# A minibinder for a strand and its flanking helices in a hexosyltransferase

A phenylalanine on a β-strand, flanked by helices bearing further aromatic rings, marked the binding site on the target, a hexosyltransferase from Taenia asiatica. The sequence used may represent one domain of the protein.

Target sequence: MRETLQSLINGKPVLQPPIFNPPIRFLRVPSYVCSPLTPAQAKFGLTDDSSRPNVVIIYRSGVYNFEERNYLRKLYHLAYTDVNIHLIFSIGLPRSATDNEHDDLLVGDFEDSYYNLLLKLFHTFQWAARFCRPYEPIFVFLDDDHAVNTDKLVRFVRDLTPEL

Starting minibinder of 66 residues: MKPTIFVFKNITAEVFEIEDDGTYFYVLHITSKDGEHLLIIFLFPPDEDESEELLEQIIQLLDELF

Predicted complex (target, then binder):
């Protein structure tokens, strides 16, 4: 476990089978966060939100933490006029029925266990690098047993925005 | 406040350790060679040790994506 994790972290050149740095597929992505650009947006850019920062709150969640995720979904009111805030949950492979009622899941092709937490983080970074670059969001990472004061978060983001 | 600076092959990371109202968190400001920026806030450290070594490992993962 530790040696496999260390090899992944160190980014060693590939002289080894991919199992030390496996390709992690996107089994599911949120449809309304960092959505693929339309051809017009790709050509002309994002027009009406360039002055409003995007904040993406990303929870590290266990695949079976349905109650924790539901509590967090109900907890937050994310309607702010000066910041676009989005909430998603990063999980691994489901071994039973998936939570298909919600469009806020980032699901990676890895077994969701305690020992795969850095793979979950790496998969989330791959999603961000592939899909979120045009939006230049601020990412907020935390675990699904914690909550954030979104009023304080927005205040903090406002203080950062003038040059970010 | 003075950041801890990590310089990797593709990125430079400035890591700020911040306390606000009893809450302890990290702000990572990532700048690529091409001038791309990424801002990451960890409100709680990863499950493993919050040491500089763990943050460096996380930033190494980010470096591989740029």
């Amino acid at each position: 476990m530790r040696e496999t994790l260390q090899s992944l972290i160190n980014g060693k050149p590939v002289l080894q089978p991919p199992i030390f740095n496996p390709p992690i597929r996107f089994l599911r992505v949120p449809s309304y966060v960092c959505s693929p650009l339309t051809p017009a947006q790709a050509k002309f850019g994002l027009t009406d939100d360039s002055s409003r920062p995007n904040v993406v709150i990303i929870y590290r969640s266990g695949v079976y933490n349905f109650e924790e995720r539901n509590y967090l979904r109900k907890l937050y009111h994310l309607a702010y006029t000066d910041v676009n805030i989005h909430l998603i949950f990063s999980i691994g492979l489901p071994r039973s029925a998936t939570d298909n009622e919600h469009d806020d899941l980032l699901v990676g092709d890895f077994e969701d266990s305690y020992y795969n937490l850095l793979l979950k983080l790496f998969h989330t970074f791959q999603w961000a690098a592939r899909f979120c670059r045009p939006y230049e969001p601020i990412f907020v990472f935390l675990d699904d047993d914690h909550a954030v004061n979104t009023d304080k978060l927005v205040r903090f983001v406002r203080d950062l925005t003038p040059e970010l | 406040m003075k950041p801890t600076i990590f310089v990797f092959k593709n990125i430079t990371a400035e890591v700020f350790e911040i306390e606000d109202d009893g809450t302890y968190f990290y702000v990572l400001h990532i700048t690529s060679k091409d001038g791309e920026h990424l801002l990451i806030i960890f409100l709680f450290p990863p499950d493993e040790d919050e040491s500089e070594e763990l943050l460096e490992q996380i930033i190494q993962l980010l470096d591989e994506l740029f």

None of these binders was made or assayed, and all structures and binding effects were computed.

In the starting model, the binder's fourth strand paired with the target strand through backbone hydrogen bonds from L39, I41 and L43 to target F139 and F141. On one side, binder I18, F25 and V27 gathered around target F156. On the other, the binder helix laid I58, L61, L62 and L65 against target L121, F122, F125 and Q126. Salt bridges joined binder D21 to target K152 and binder E36 to target R133.

Each mutant was made from the running best, and its substitutions were carried forward only if it ranked better.

## The binder helix and the paired strands

The first mutant, P45K with L65I, ranked worse than the starting design. The loop lysine formed a salt bridge with target D145, while the helix isoleucine touched target Q126 and A129 but lost the leucine's contacts with F122 and F125. The pose shifted, and the new charge pair may not have compensated for the lost aromatic packing.

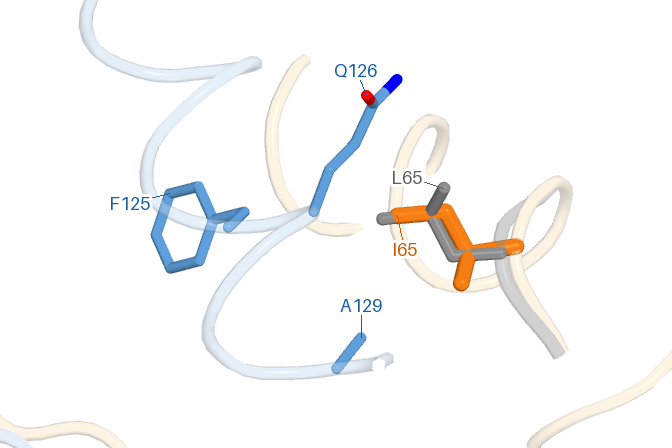
L65I near target F125, Q126 and A129, with the old side chain gray, the new one orange and target residues blue. Dashes in these pictures mark polar contacts in a single prediction; the text goes by what most predictions agree on, which may be fewer bonds.

Together, the helix substitutions L54E, I58V and E64Q were predicted to be neutral. In a shifted pose, E54 gained a salt bridge with target R60, Q64 hydrogen-bonded to the backbone of target I19, and V58 still reached target L121 and F125. Polar groups give up water to form such bonds, which may have cancelled any gain.

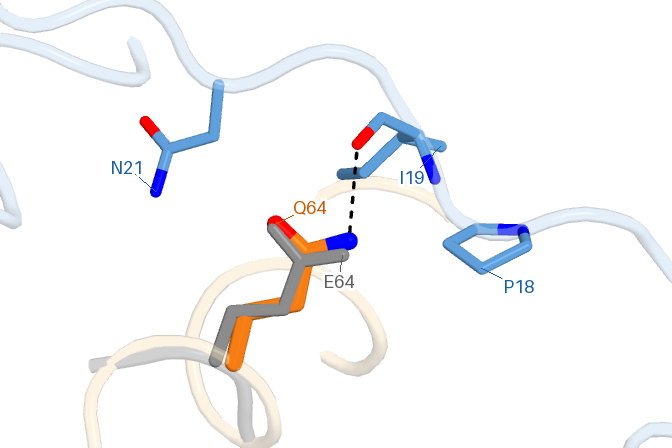
E64Q beside target P18, I19 and N21.

Predicted affinity was lower for V27I, E36A and F42H. All three positions lost their target partners, respectively F156, R133 and F141. The binder also moved, breaking the backbone hydrogen bond from L43 to target F141, so the penalty could have come from packing, charge or strand pairing.

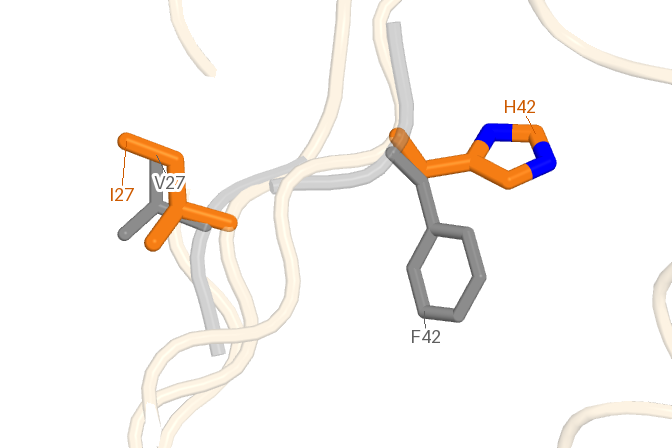
F42H and V27I, with no target residue near enough to draw.

A mutant carrying L39F, P46R and L62F ranked about the same as the running best. It adopted a different pose, in which position 39 left target I138 and L164 and its backbone bond for packing against target A128, A129, R133 and F139. Loop residue R46 paired with target D143 but approached the like charge of target R60, and F62 stayed on target F125.

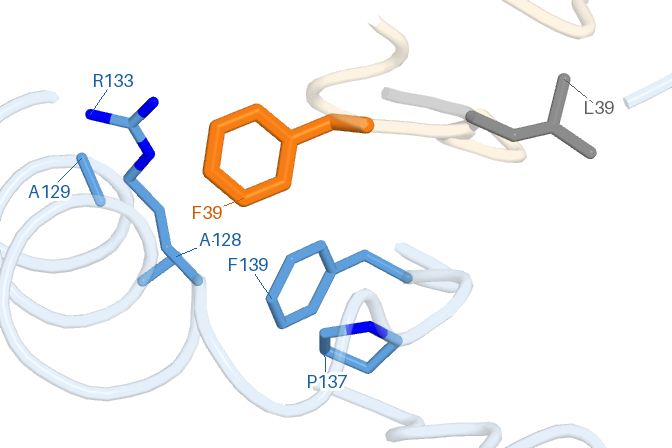
L39F among target A128, A129, R133 and F139.

I41T with L65R was predicted to be strongly deleterious. I41 had sat against target I138, V140 and F156, and L65 against target F122, F125 and Q126. The mutant could not be placed reliably, but a small polar side chain and a charged one probably suited these largely hydrophobic surfaces poorly.

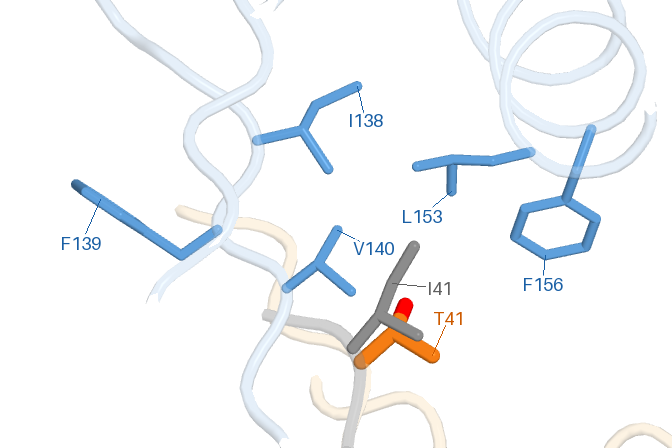
I41T overlaid on the earlier pose, near target I138, V140 and F156.

F44N, E48H and L62F left predicted affinity essentially unchanged. At the end of the strand, N44 met target H146, where the phenylalanine had only grazed target F141 and L142. In the helix, H48 found no partner and F62 reached target A129 as well as F125. The shifted pose added contacts with target K152, L160 and L164 without net benefit.

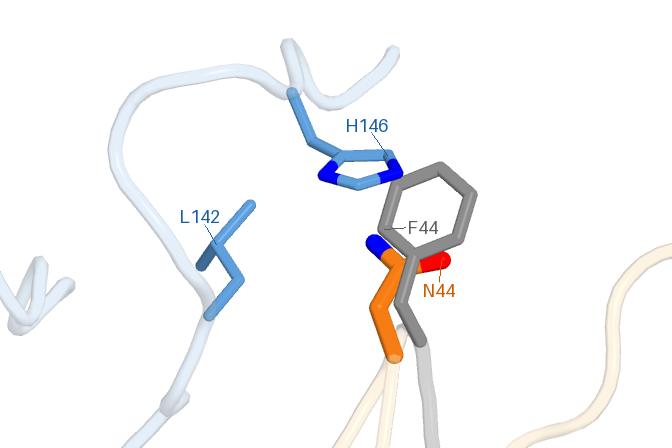
F44N beside target L142 and H146.

The combination of V7R, S32D and L65I ranked better and became the running best. Neither R7 in the first strand nor D32 in a loop held a target contact, while I65 lay against target F125 and Q126. The pose shifted so that binder I40 took over from L39 in touching target I138 and hydrogen-bonding to F139.

This suggested that the strand had slipped by one residue, a consequential move because successive side chains on a strand point to opposite faces. No single substitution could be credited, and L65I had also appeared in the deleterious first mutant.

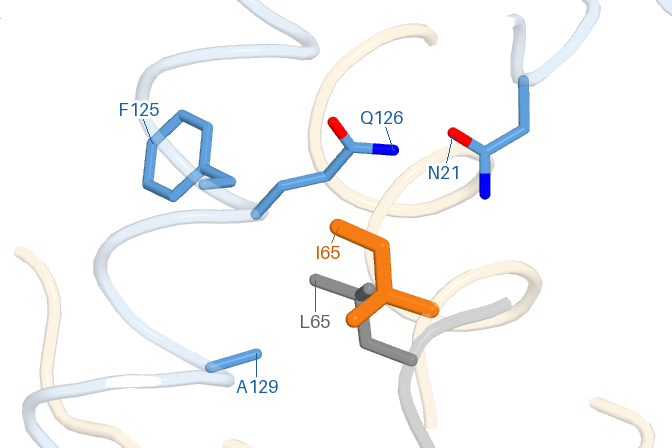
L65I with target N21, F125, Q126 and A129.

L61V with E64Q was expected to enhance affinity, and both were kept. The smaller V61 retained target L121 and F122 but released I19. Where the glutamate had only brushed the surface, Q64 rested on target P17 and F122 and made a backbone hydrogen bond with target N21. An uncharged amide may have suited this nonpolar edge, although E64Q had earlier been part of a neutral mutant.

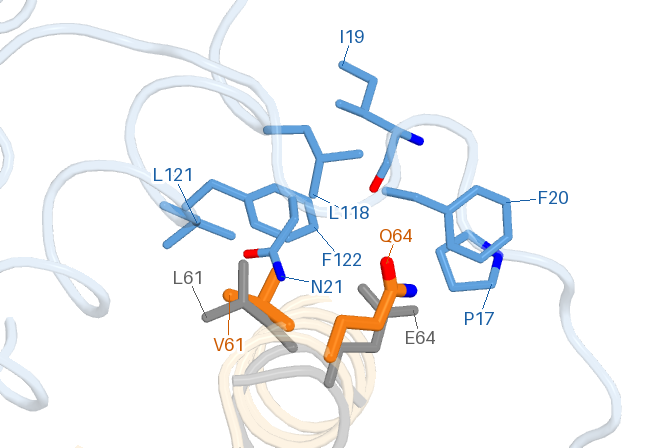
E64Q and L61V near target P17, N21, L121 and F122.

Predicted affinity was higher with P3R, T12V and I58V, which joined the running best. Strand positions 3 and 12 had no stable target contact before or after, and V58 kept target F125 while losing L121 and F141. The contacts did not explain the gain.

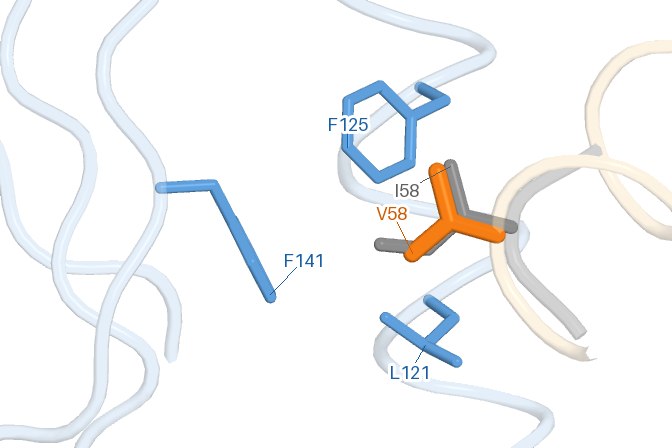
I58V facing target L121, F125 and F141.

## The binder sheet and its loops

F6Y, V27L and P45K were jointly predicted to be deleterious. Y6 gained packing against target L5 and I9, and L27 against target L160. K45 paired with target D143 but lay near the positive target R60, and neighbouring P46 lost its backbone hydrogen bond to target H146. Disturbance of this loop may have outweighed the added packing.

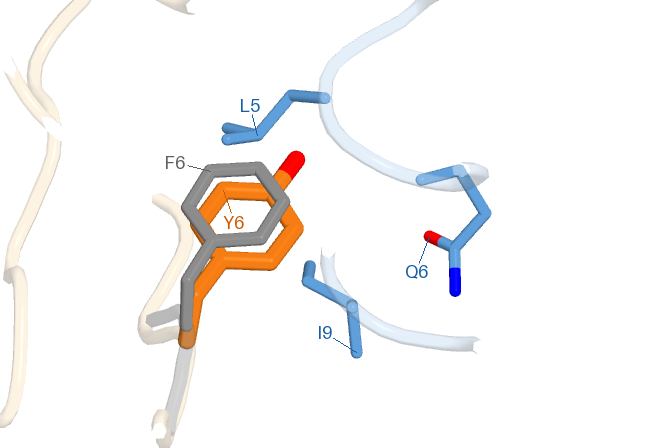
F6Y beside target L5, Q6 and I9.

The ranking scarcely moved for I40V, I41M and P46N. V40 preserved the contact with target I138 and the backbone bond to F139, while the flexible M41 reached target F139 and F141 in addition to F125. N46 kept the bond to target H146 and added one to D143. The strand appeared to tolerate these hydrophobic exchanges.

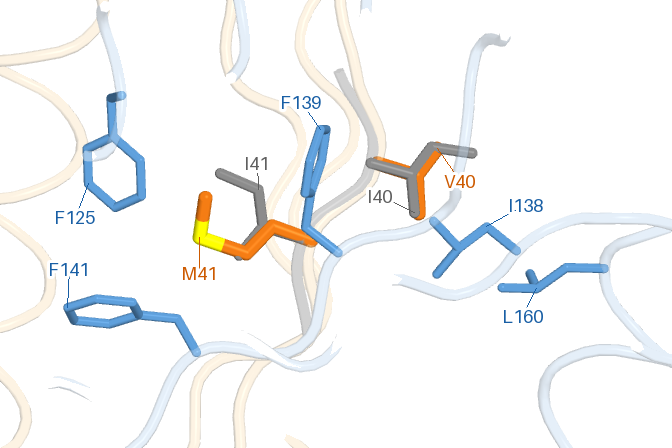
I40V and I41M with target F125, I138, F139 and F141.

A mutant with F6Y, F8L and L43I was predicted to be neutral. Y6 again met target L5 and I9, and the new loop leucine touched target L8, but the β-branched I43 largely withdrew from target F141. Gains at the margin may have balanced a loss at the centre.

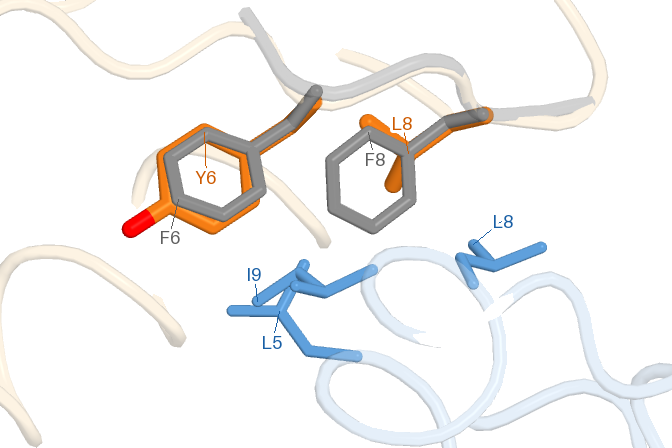
F6Y and F8L near target L5, L8 and I9.

T23N with L39P was expected to reduce affinity. Position 23 remained without a partner, and P39 kept target F139 while touching E136, a target contact that binder H37 lost. Proline lacks an amide hydrogen and restricts the backbone, so it may have strained the start of the pairing strand.

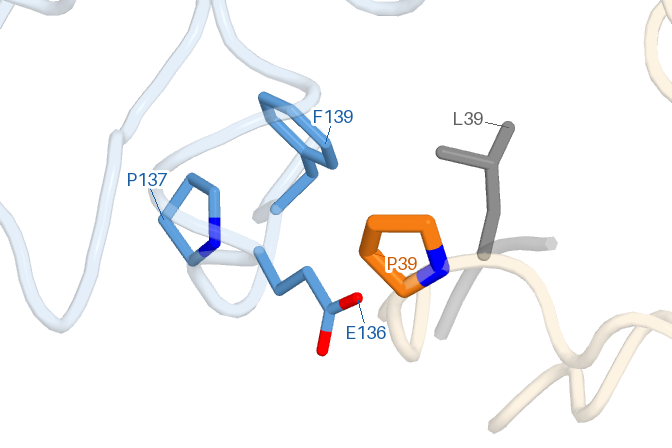
L39P beside target E136, P137 and F139.

F8L, E14L and P45K ranked far worse. The leucine at position 8 merely grazed target V14, and neither L14 nor K45 held a contact. As the pose shifted, binder D20 and F25 left target F156, and F42 left target L153, suggesting a looser fit against that helix. Every mutant containing P45K had ranked worse, although none isolated it.

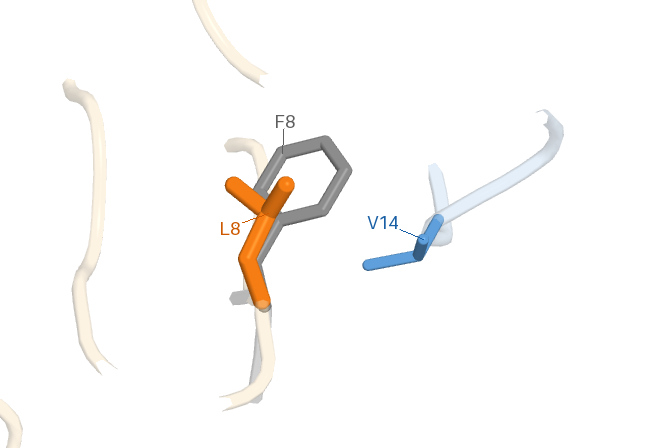
F8L near target V14.

For I18Y, F42R and F44L, predicted affinity was lower. Y18 stayed on target F156. F42 had filled a hydrophobic patch made of target I138, V140, L153, F156 and L160, of which arginine retained only V140 and L153. Position 44 traded target V140 and V148 for L142 and H146. The backbone hydrogen bonds survived, pointing to side-chain fit as the likely cause.

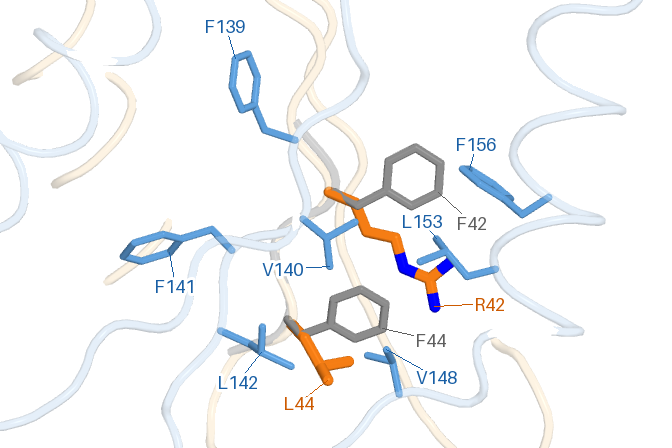
F42R and F44L among target V140, L142, V148, L153 and F156.

## The rim of the interface

H29N with H37V had no appreciable effect on predicted affinity. Strand position 29 stayed out of contact, and loop position 37 gave up target E136 for a marginal approach to R133. Binder E52 and E56 gained contacts near the target's amino terminus, possibly offsetting that loss.

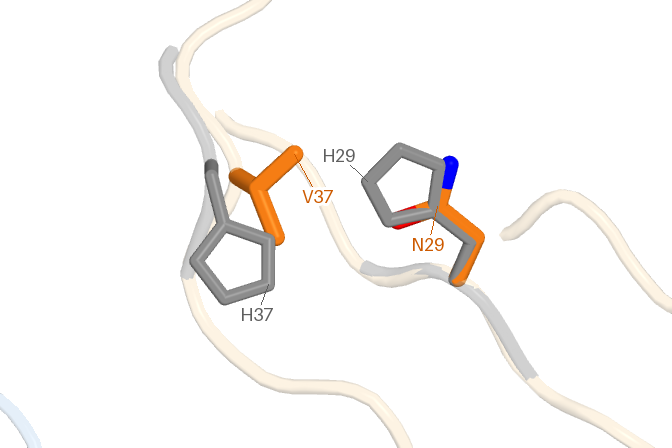
H37V and H29N, with no target residue within drawing distance.

The pair D20E and L54N ranked worse. The longer acid stayed against target F156 but switched its salt bridge from target K152 to R155, and position 54 lost a faint contact with target F141. Binder H37 and P46 also parted from target E136 and H146, so loops at both ends of the pairing strand were affected.

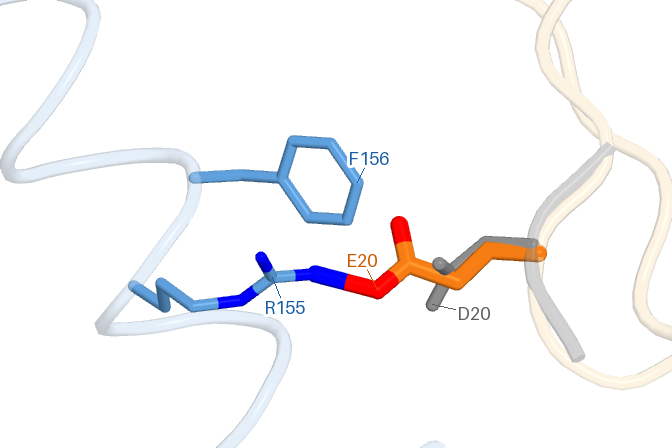
D20E beside target R155 and F156.

F16I, L39R and P46K were expected to reduce affinity greatly. Position 16 remained outside the interface, and R39 still lay on target F139. K46 lost the backbone bond to target H146 and only skimmed D143 and D145, while binder I41 left target F125 and H37 left target E136. The two new positive charges may have unsettled the strand's ends.

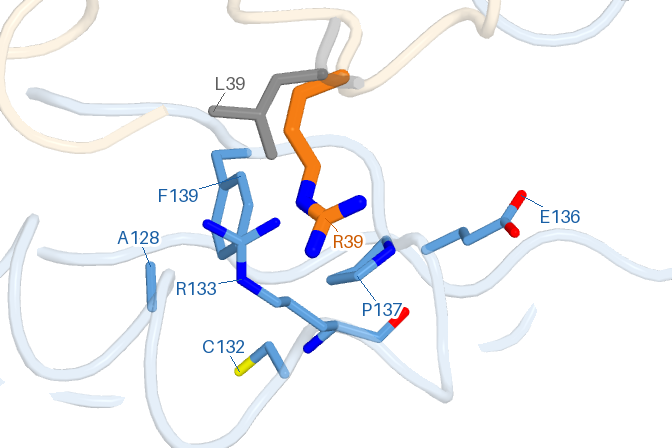
L39R near target R133, E136 and F139.

The mutant combining P46N, Q64F and F66L was predicted to be deleterious. N46 bonded to target D143 but this time not to H146. F64 touched target F122 without the glutamine's contact with F20, and the terminal L66 drew back from target A129. Since P46N had appeared in a neutral mutant, the substitutions near the carboxyl terminus were plausible but unproven causes.

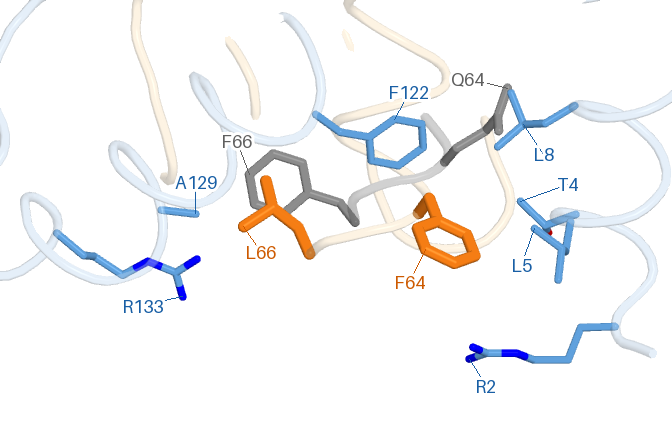
Q64F and F66L with target F122, A129 and R133.

## The whole interface

The best design overall carried P3R, V7R, T12V, S32D, I58V, L61V, E64Q and L65I. It ranked far better than the start, and its interface was predicted with confidence.

Final sequence: MKRTIFRFKNIVAEVFEIEDDGTYFYVLHITDKDGEHLLIIFLFPPDEDESEELLEQVIQVLDQIF

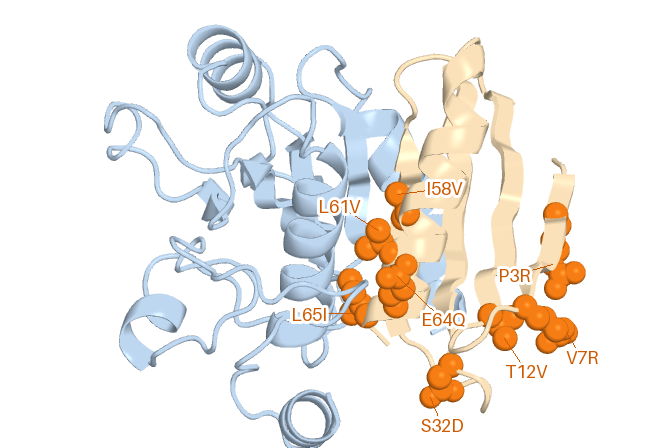
The final complex, with the target pale blue, the binder pale orange and side chains that differ from the start as orange spheres.

The predictions favored a binder strand paired with target F139 and F141 through the backbone of positions 40, 42 and 44. Its side chains were hydrophobic, with I40 on target I138, F42 reaching target L153, F156 and L160, and F44 on target V140 and V148. Binder I18 and F25 also covered target F156, and the short acids D20 and D21 paired with target K152.

On the opposite face, the favored design placed aliphatic residues at 39, 41 and 43 against target F139, F125 and F141. Its helix presented V58, V61, L62 and I65 to the surface around target L121, F122 and F125, edged by uncharged Q64 and aromatic F66.

Although substitutions were assessed only in groups, the predictions argued against polar or charged residues at binder positions 41, 42 and 65, proline or arginine at 39, and lysine at 45 or 46. Extra salt bridges and peripheral contacts were no dependable route to higher predicted affinity, and the models favored keeping the paired strand and the hydrophobic packing on both its faces intact.